# Nanobody replacements at the surface of a bacterial ribosomal-protein-alanine N-acetyltransferase

Target sequence (possibly one domain of the enzyme): MGYKLDKDEIKNGYTTEAVKRGIDIIFNDFKLHRIEANIMPKNKPSLKVVEKLGFYNEGIAYKYLKINGKWEDHIHMVLLNDKV

Starting nanobody (VHH, 126 residues): QVQLVESGGGLVQPGGSLRLSCAASGSISSISIKGWYRQAPGKQRELVAHIDDDGDTYYADSVKGRFTISRDNAKNTVYLQMNSLKPEDTAVYYCNEKQFYVIKVPGIYFLISESWGQGTQVTVSS

Here is the predicted structure of the unmutated complex.
């Protein structure tokens, strides 16, 4: 029986691939024009991944999501679907 | 599409209470945050309170201790109990629901749906 992936063992390559799959689902399955990825400011690796994929910073939402028992600020990183 | 219908607003004297309700229909099964925002004349819309799927709550400092957000999952409804109302609580109150798609990478939350109610007026006047 294989491990469940519930730890931070996923490398940056898997992060980029997972984000690309999320983009595909949201644009093609949900038919949305705009993707907003919400990422904590201190999560610089995730911010770099989405920046390289063309997301841009649209602002910050204070106390947006509760992470590990604490309400955390998140940056709104946006990608638009040009093929609409 | 998620549709939100607010009720329970009205005119009340200072120190009084009101209970707002927000019934939702057409929800997508995902991570969600439900909340109440308010907008007074000439001011920006501000967060009042929100509640996540685990029942964890957040309140603006201006309402903490006086307002309580809660949910009834069976009725797909969220409530805002407003006690000890003050004239500065006068505003249009809006129900909001955000839904997220979560990929198998911690720390990235895709907003896939955001819905607003039409608003309900709360007036606190002596």
């Amino acid at each position: 029986m294989g491990y469940k992936l519930d730890k931070d063992e996923i490398k940056n390559g898997y992060t980029t691939e997972a984000v690309k799959r999320g983009i595909d689902i949201i644009f093609n399955d949900f038919k949305l024009h705009r993707i907003e990825a919400n990422i904590m400011p201190k999560n610089k690796p995730s911010l770099k991944v989405v920046e390289k994929l063309g997301f841009y910073n649209e602002g910050i939402a204070y106390k947006y999501l509760k992470i590990n028992g604490k309400w955390e600020d998140h940056i709104h990183m946006v990608l638009l679907n040009d093929k609409v | 599409q998620v549709q939100l219908v607010e009720s329970g607003g009205g005119l009340v004297q200072p120190g009084g209470s009101l209970r707002l309700s927000c019934a939702a229909s057409g929800s997508i099964s995902s991570i969600s945050i439900k909340g109440w925002y308010r907008q007074a004349p000439g001011k920006q819309r501000e967060l009042v309170a929100h509640i996540d799927d685990d029942g964890d709550t957040y309140y603006a400092d201006s309402v903490k201790g006086r307002f309580t957000i809660s949910r009834d999952n069976a009725k797909n409804t969220v409530y805002l109990q407003m006690n000890s109302l003050k004239p500065e609580d006068t505003a249009v109150y809006y129900c909001n629901e955000k839904q997220f798609y979560v990929i198998k990478v911690p720390g990235i939350y895709f907003l896939i749906s955001e819905s607003w109610g039409q608003g309900t007026q709360v007036t606190v006047s002596s």

The site on the acetyltransferase comprised a largely hydrophobic helical surface (A18 to F30), an adjoining strand (I35 to I39) with N43 and S46 nearby, and a patch formed by K63 to K66 and W71. The nanobody's CDR3 lay along the helix and strand and reached the patch, which CDR1 and CDR2 also touched. Numbering is sequential along each chain and follows no antibody scheme.

All structures and outcomes came from computational prediction, and none was measured in an assay. Each candidate was built from and compared with the template, the best design up to that point.

## The W71 patch and the CDR3 contacts

D56S/K98L/Y101F/L111M was a poorer predicted binder than the starting design. It could not be placed reliably on the target, so its contacts were unknown. Removing the D56 carboxylate precluded a salt bridge to target K66, a possible cost that could not be separated from the other replacements.

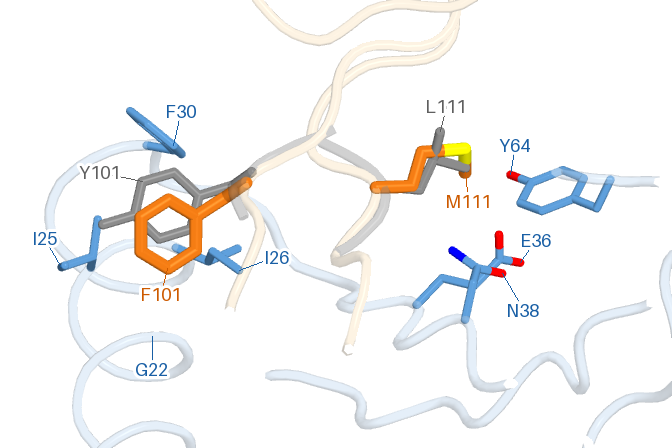
Y101F and L111M with target I25, I26, F30 and E36; in close-ups, old side chains are gray, new ones orange and target residues blue. Dashes in these pictures mark polar contacts in a single prediction; the discussion ignores those that don't recur across predictions.

T57N/Y58R left predicted binding about the same, and the template stayed. N57 only grazed target W71, to which T57 had made a backbone hydrogen bond. R58 packed against target K63 and W71 as the tyrosine had, despite bringing a positive charge near a lysine.

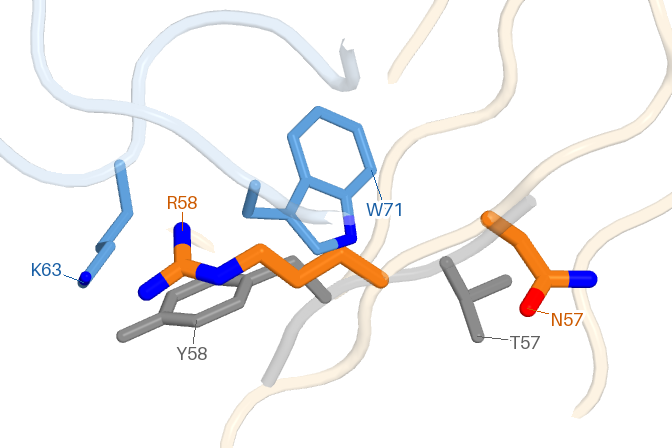
T57N and Y58R with target K63 and W71.

Y58I was likewise neither a better nor a poorer predicted binder. Isoleucine kept the contact with target W71 and lost that with K63, suggesting that position 58 needed no aromatic ring.

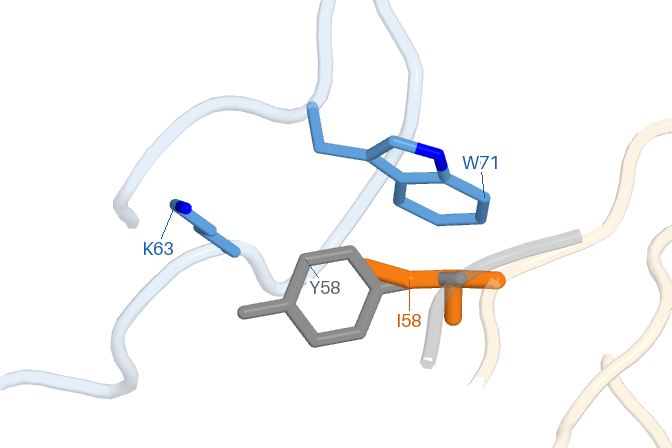
Y58I with target K63 and W71.

I33F/H50E/P106H/L111H gave a far poorer predicted binder, with no dependable pose. In the template, I33, H50 and L111 had packed against target L65, W71 and E36, respectively. Changing size or polarity at all these points may have been too disruptive, but no single cause was identifiable.

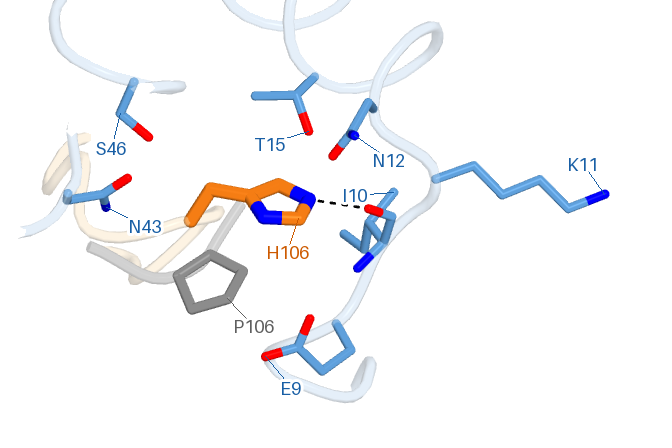
P106H with target T15, N43 and S46.

With H50Y/I112T, predicted binding was essentially unchanged, and the template was kept. Y50 took over the histidine's packing on target W71. The smaller, more polar T112 still touched target F30 but no longer reached I26 or L32, so those contacts appeared dispensable here.

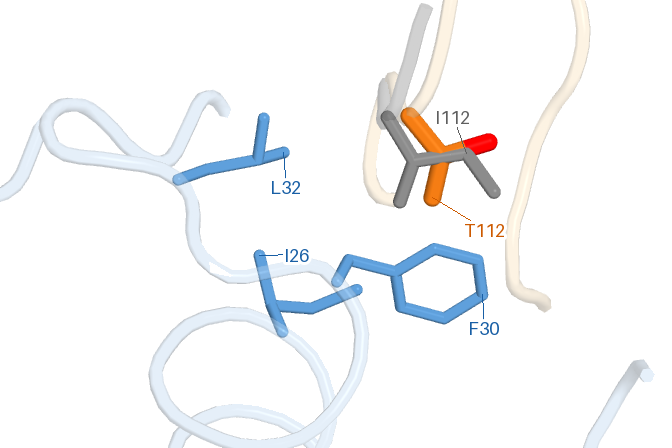
I112T with target I26, F30 and L32.

## The CDR3 turn and neighbouring surfaces

P106A was a better predicted binder and became the template. Proline had only brushed target N43 and S46, whereas the alanine backbone hydrogen-bonded to both. Binder I108 and F110 gained packing on target A37 and I23, although Y101 and V105 lost contact with target F30 and T15. Removing the proline ring frees a backbone NH and relaxes the chain, which plausibly let the turn settle. The N43 bond alone was an unlikely explanation, having also appeared in the earlier neutral candidates.

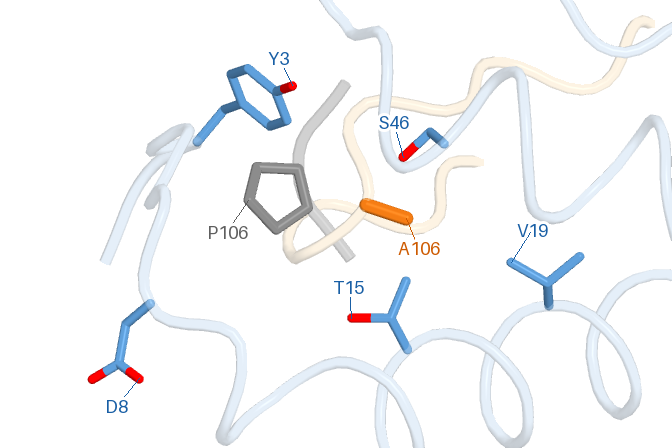
P106A with target T15, V19 and S46.

S29Y made no appreciable difference to predicted binding and was not retained. Tyrosine reached target F30, where serine had made no steady contact, but this extra aromatic packing brought no evident benefit.

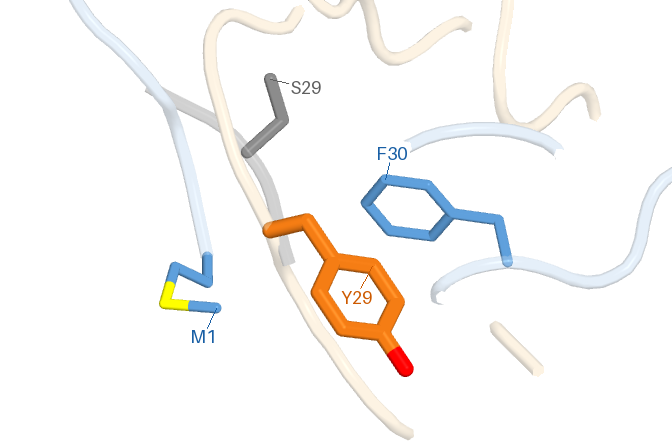
S29Y with target M1 and F30.

The candidate K98E/Y109T/F110T/I112A was a much poorer predicted binder and had no reliable placement. It reversed a charge beside target Y64 and shrank three large side chains. Among them, F110 had packed against target I23, I26, I35, A37 and F55, a nonpolar pocket that threonine would be expected to fill badly. That loss was a plausible contributor, though not isolated.

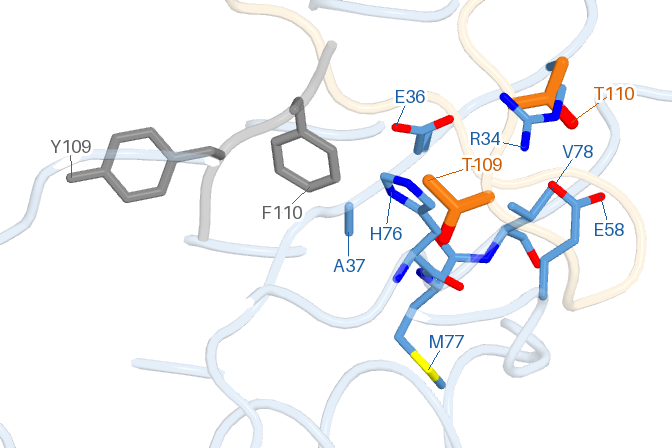
Y109T and F110T, laid onto the earlier design's pose, with target R34, E36 and A37.

I33V/T57P/Y58D/I103L produced a better predicted binder, and all four replacements were carried forward. D58 formed a salt bridge with target K63, on which tyrosine had only packed, and still touched W71. L103 covered target A18 and V19 as isoleucine had. V33 kept target W71 but lost L65, P57 lacked the earlier backbone bond to W71, and binder F110 lost target I23. The new charge pair was the most visible gain, but credit could not be assigned within the group.

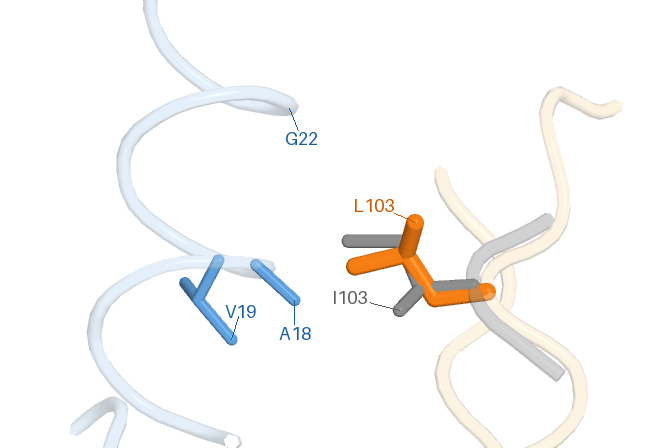
I103L with target A18, V19 and G22.

On this template, S29Y again yielded a comparable predicted binder and was left out. The tyrosine once more added packing on target F30, reinforcing the inference that this contact mattered little.

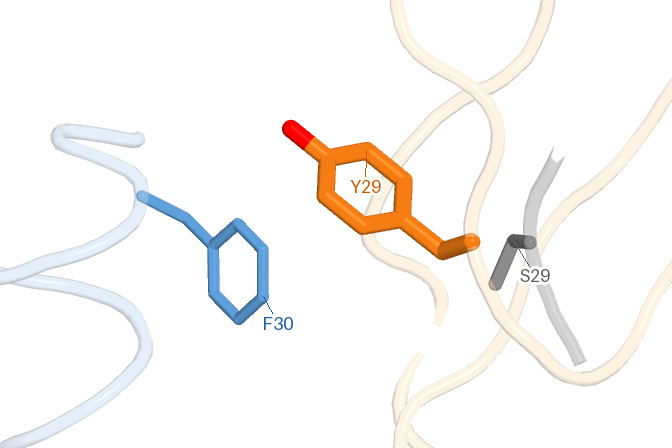
S29Y with target F30.

## The target strand and its hydrophobic pocket

K98R/Y109A was a better predicted binder and replaced the template. Arginine kept both the positive charge and the packing on target Y64. A109 gave up the tyrosine's contacts with target L65 and I67 but preserved its backbone hydrogen bonds to N38. Elsewhere, binder P57 and G107 gained backbone bonds to target W71 and N43, and Y101 packed on target I26. Position 109 thus seemed to act mainly through its backbone, although either replacement could have caused the improvement.

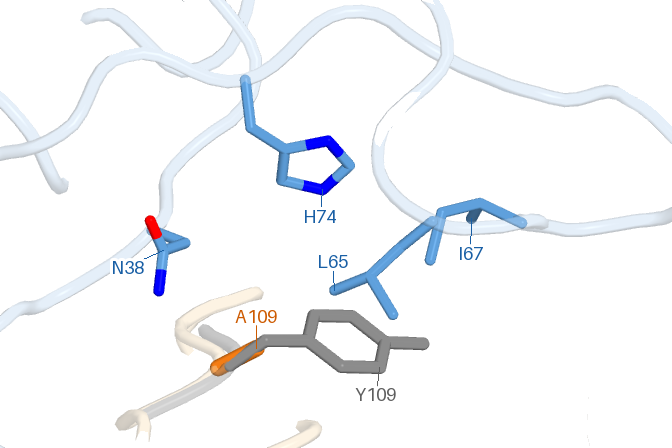
Y109A with target N38, L65 and I67.

L111P alone made a far poorer predicted binder. Proline still packed on target E36, but the backbone-to-backbone hydrogen bond with that residue disappeared, as expected for a residue without an amide NH. Neighbouring F110 lost target G22 and I23, and P57 lost its bond to target W71; a new bond from binder D52 to target M1 did not compensate. Pairing with the target strand probably helped hold F110 in its pocket.

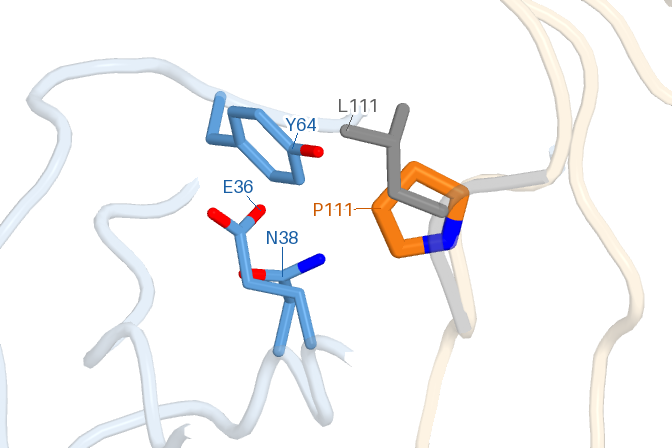
L111P with target E36, N38 and Y64.

Another much poorer predicted binder came from L103Y/I108A/F110L/L111V, for which no credible pose emerged. Template I108 had packed against target V19, A37, I39 and S46, beside F110. Shrinking both probably left nonpolar surface uncovered, while tyrosine may have crowded target A18 and V19. These effects could not be separated.

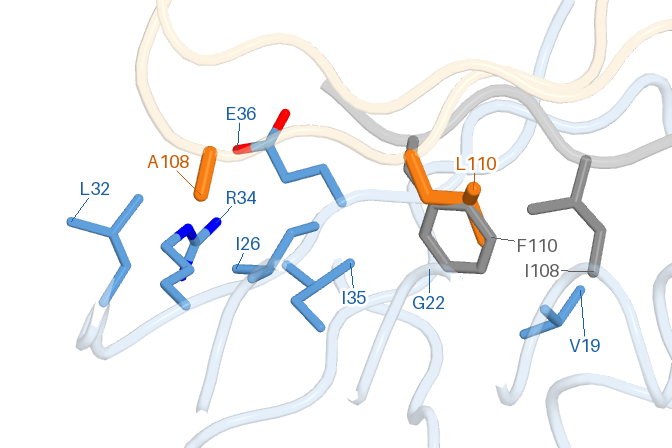
I108A and F110L with target V19, G22, I26 and I35.

D58R/G107A was about level with the template as a predicted binder and was not adopted. R58 exchanged the salt bridge to target K63 for packing and kept W71. A107 retained the backbone bond to target N43 and added contact with L5. Binder D53 and D54 reached target M1, while P57 lost its bond to target W71. Either the salt bridge contributed little or the new contacts offset its loss.

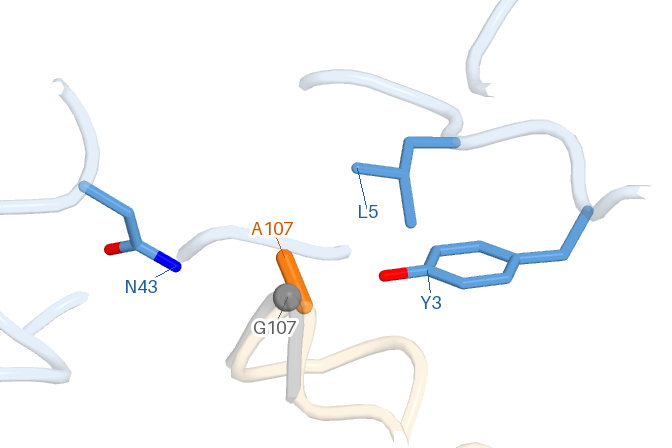
G107A with target Y3, L5 and N43.

## The helix, the strand edge and the periphery

V105Y had little effect on predicted binding, so valine stayed. It had scarcely touched target D6, and tyrosine found no stable partner. Binder Y101, I108 and F110 lost contact with target I26, V19 and I23, respectively, without an apparent penalty.

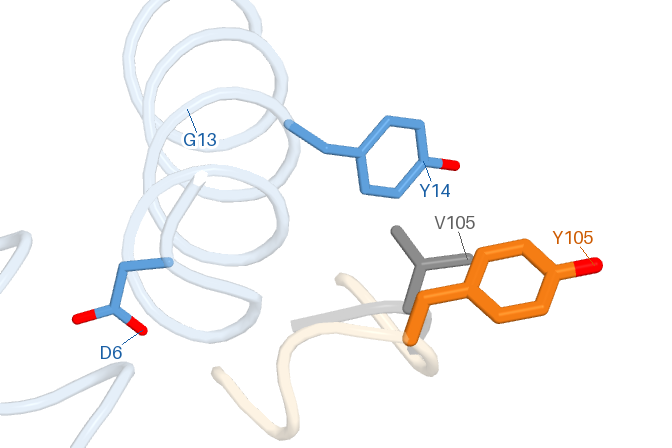
V105Y with target D6, G13 and Y14.

H50W/Y101D/F110N/L111H was a far poorer predicted binder, and its pose was unresolved. It put charged or polar groups where Y101 had covered target I25 and I26 and where F110 had filled the pocket; burying such groups is generally costly. Tryptophan might also have disturbed the H50 hydrogen bond to the target K63 backbone. None of these replacements was tested alone.

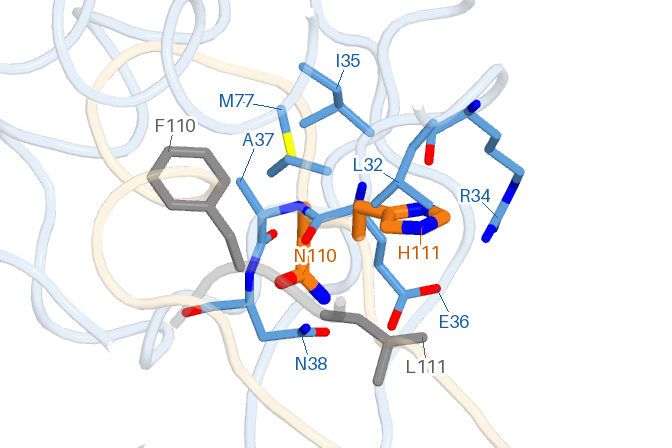
F110N and L111H, laid onto the earlier design's pose, with target I35, E36 and A37.

S30L/L111F resulted in a poorer predicted binder. Binder L30 gained contact with target F30, and F111 kept both the packing and the backbone bond with target E36. However, P57 lost its bond to target W71, and I108 and F110 lost target V19 and I23. Each of these losses had also occurred in a neutral candidate, so the contacts did not clearly explain the decline.

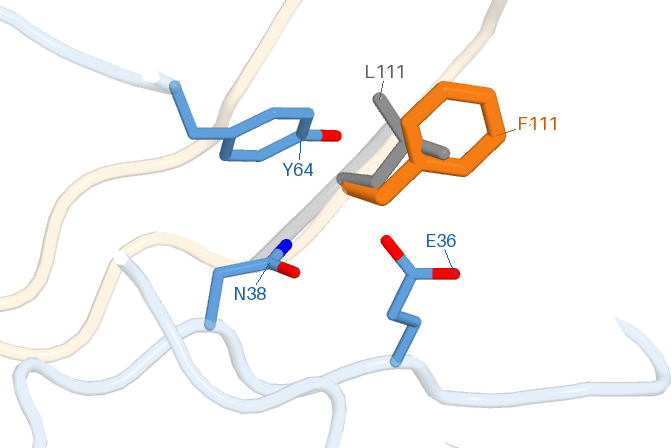
L111F with target E36, N38 and Y64.

V105Y/A106M was an equivalent predicted binder, leaving the template in place. Y105 now touched target E9, while M106 kept the backbone bonds to target N43 and S46 and added packing on T15, V19 and S46. Binder G107 lost its bond to target N43, and I108 lost target V19. Position 106 evidently had room for a longer side chain, though without net benefit.

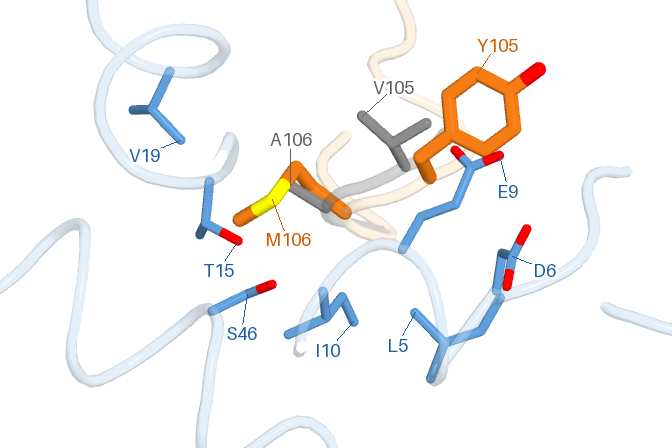
V105Y and A106M with target E9, T15, V19 and S46.

P57F/V102W proved a poorer predicted binder. W102 reached target I67, where valine had lacked a steady partner, but F57 only skimmed target W71 and lost the backbone bond. Binder D52 also lost target K66, and G107 its bond to target N43. The added bulk may have displaced the loops, although which replacement was responsible remained unclear.

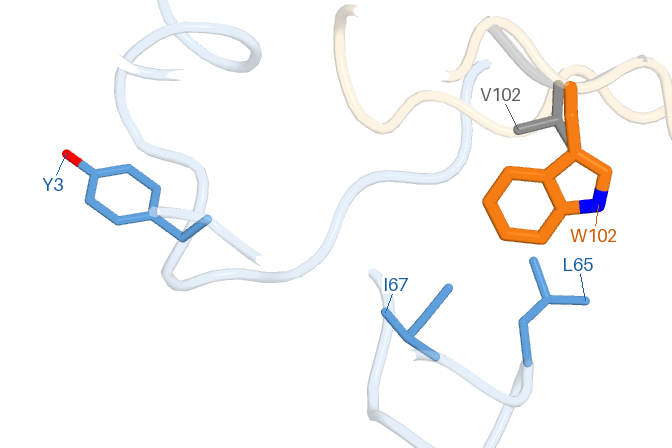
V102W with target Y3, L65 and I67.

## The complete interface

The best design carried I33V/T57P/Y58D/K98R/I103L/P106A/Y109A. It was a far better predicted binder than the starting nanobody, with moderate confidence in its modelled interface.

Final sequence: QVQLVESGGGLVQPGGSLRLSCAASGSISSISVKGWYRQAPGKQRELVAHIDDDGDPDYADSVKGRFTISRDNAKNTVYLQMNSLKPEDTAVYYCNERQFYVLKVAGIAFLISESWGQGTQVTVSS

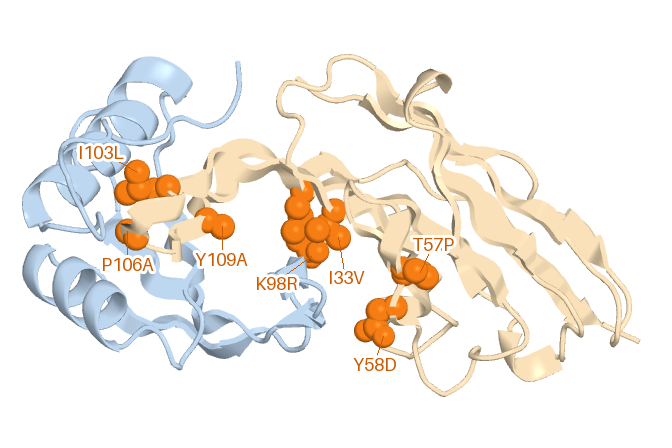
The final complex, with the target pale blue, the binder pale orange and side chains that differ from the start as orange spheres.

The predictions favored a CDR3 that paired with the target strand, through backbone bonds from binder positions 109 and 111 to target N38 and E36. Alanine sufficed at 109, and leucine remained the choice at 111. A non-proline residue at 106 was favored for bonding to target N43 and S46. Nonpolar packing came from binder F110 against target G22, I23, I26, I35 and A37, supported by Y101, L103 and I108. Every candidate that replaced F110 was a far poorer predicted binder, although each carried other replacements too.

At the W71 patch, the favored design packed binder V33 and H50 on the tryptophan and placed R98 and F100 against target Y64. Binder D56 and D58 paired with target K66 and K63, though position 58 tolerated varied chemistry. The predictions most clearly disfavored proline at 111 and combinations that made the hydrophobic CDR3 side chains smaller or polar, and they showed no gain from extra bulk at peripheral positions 29 and 105.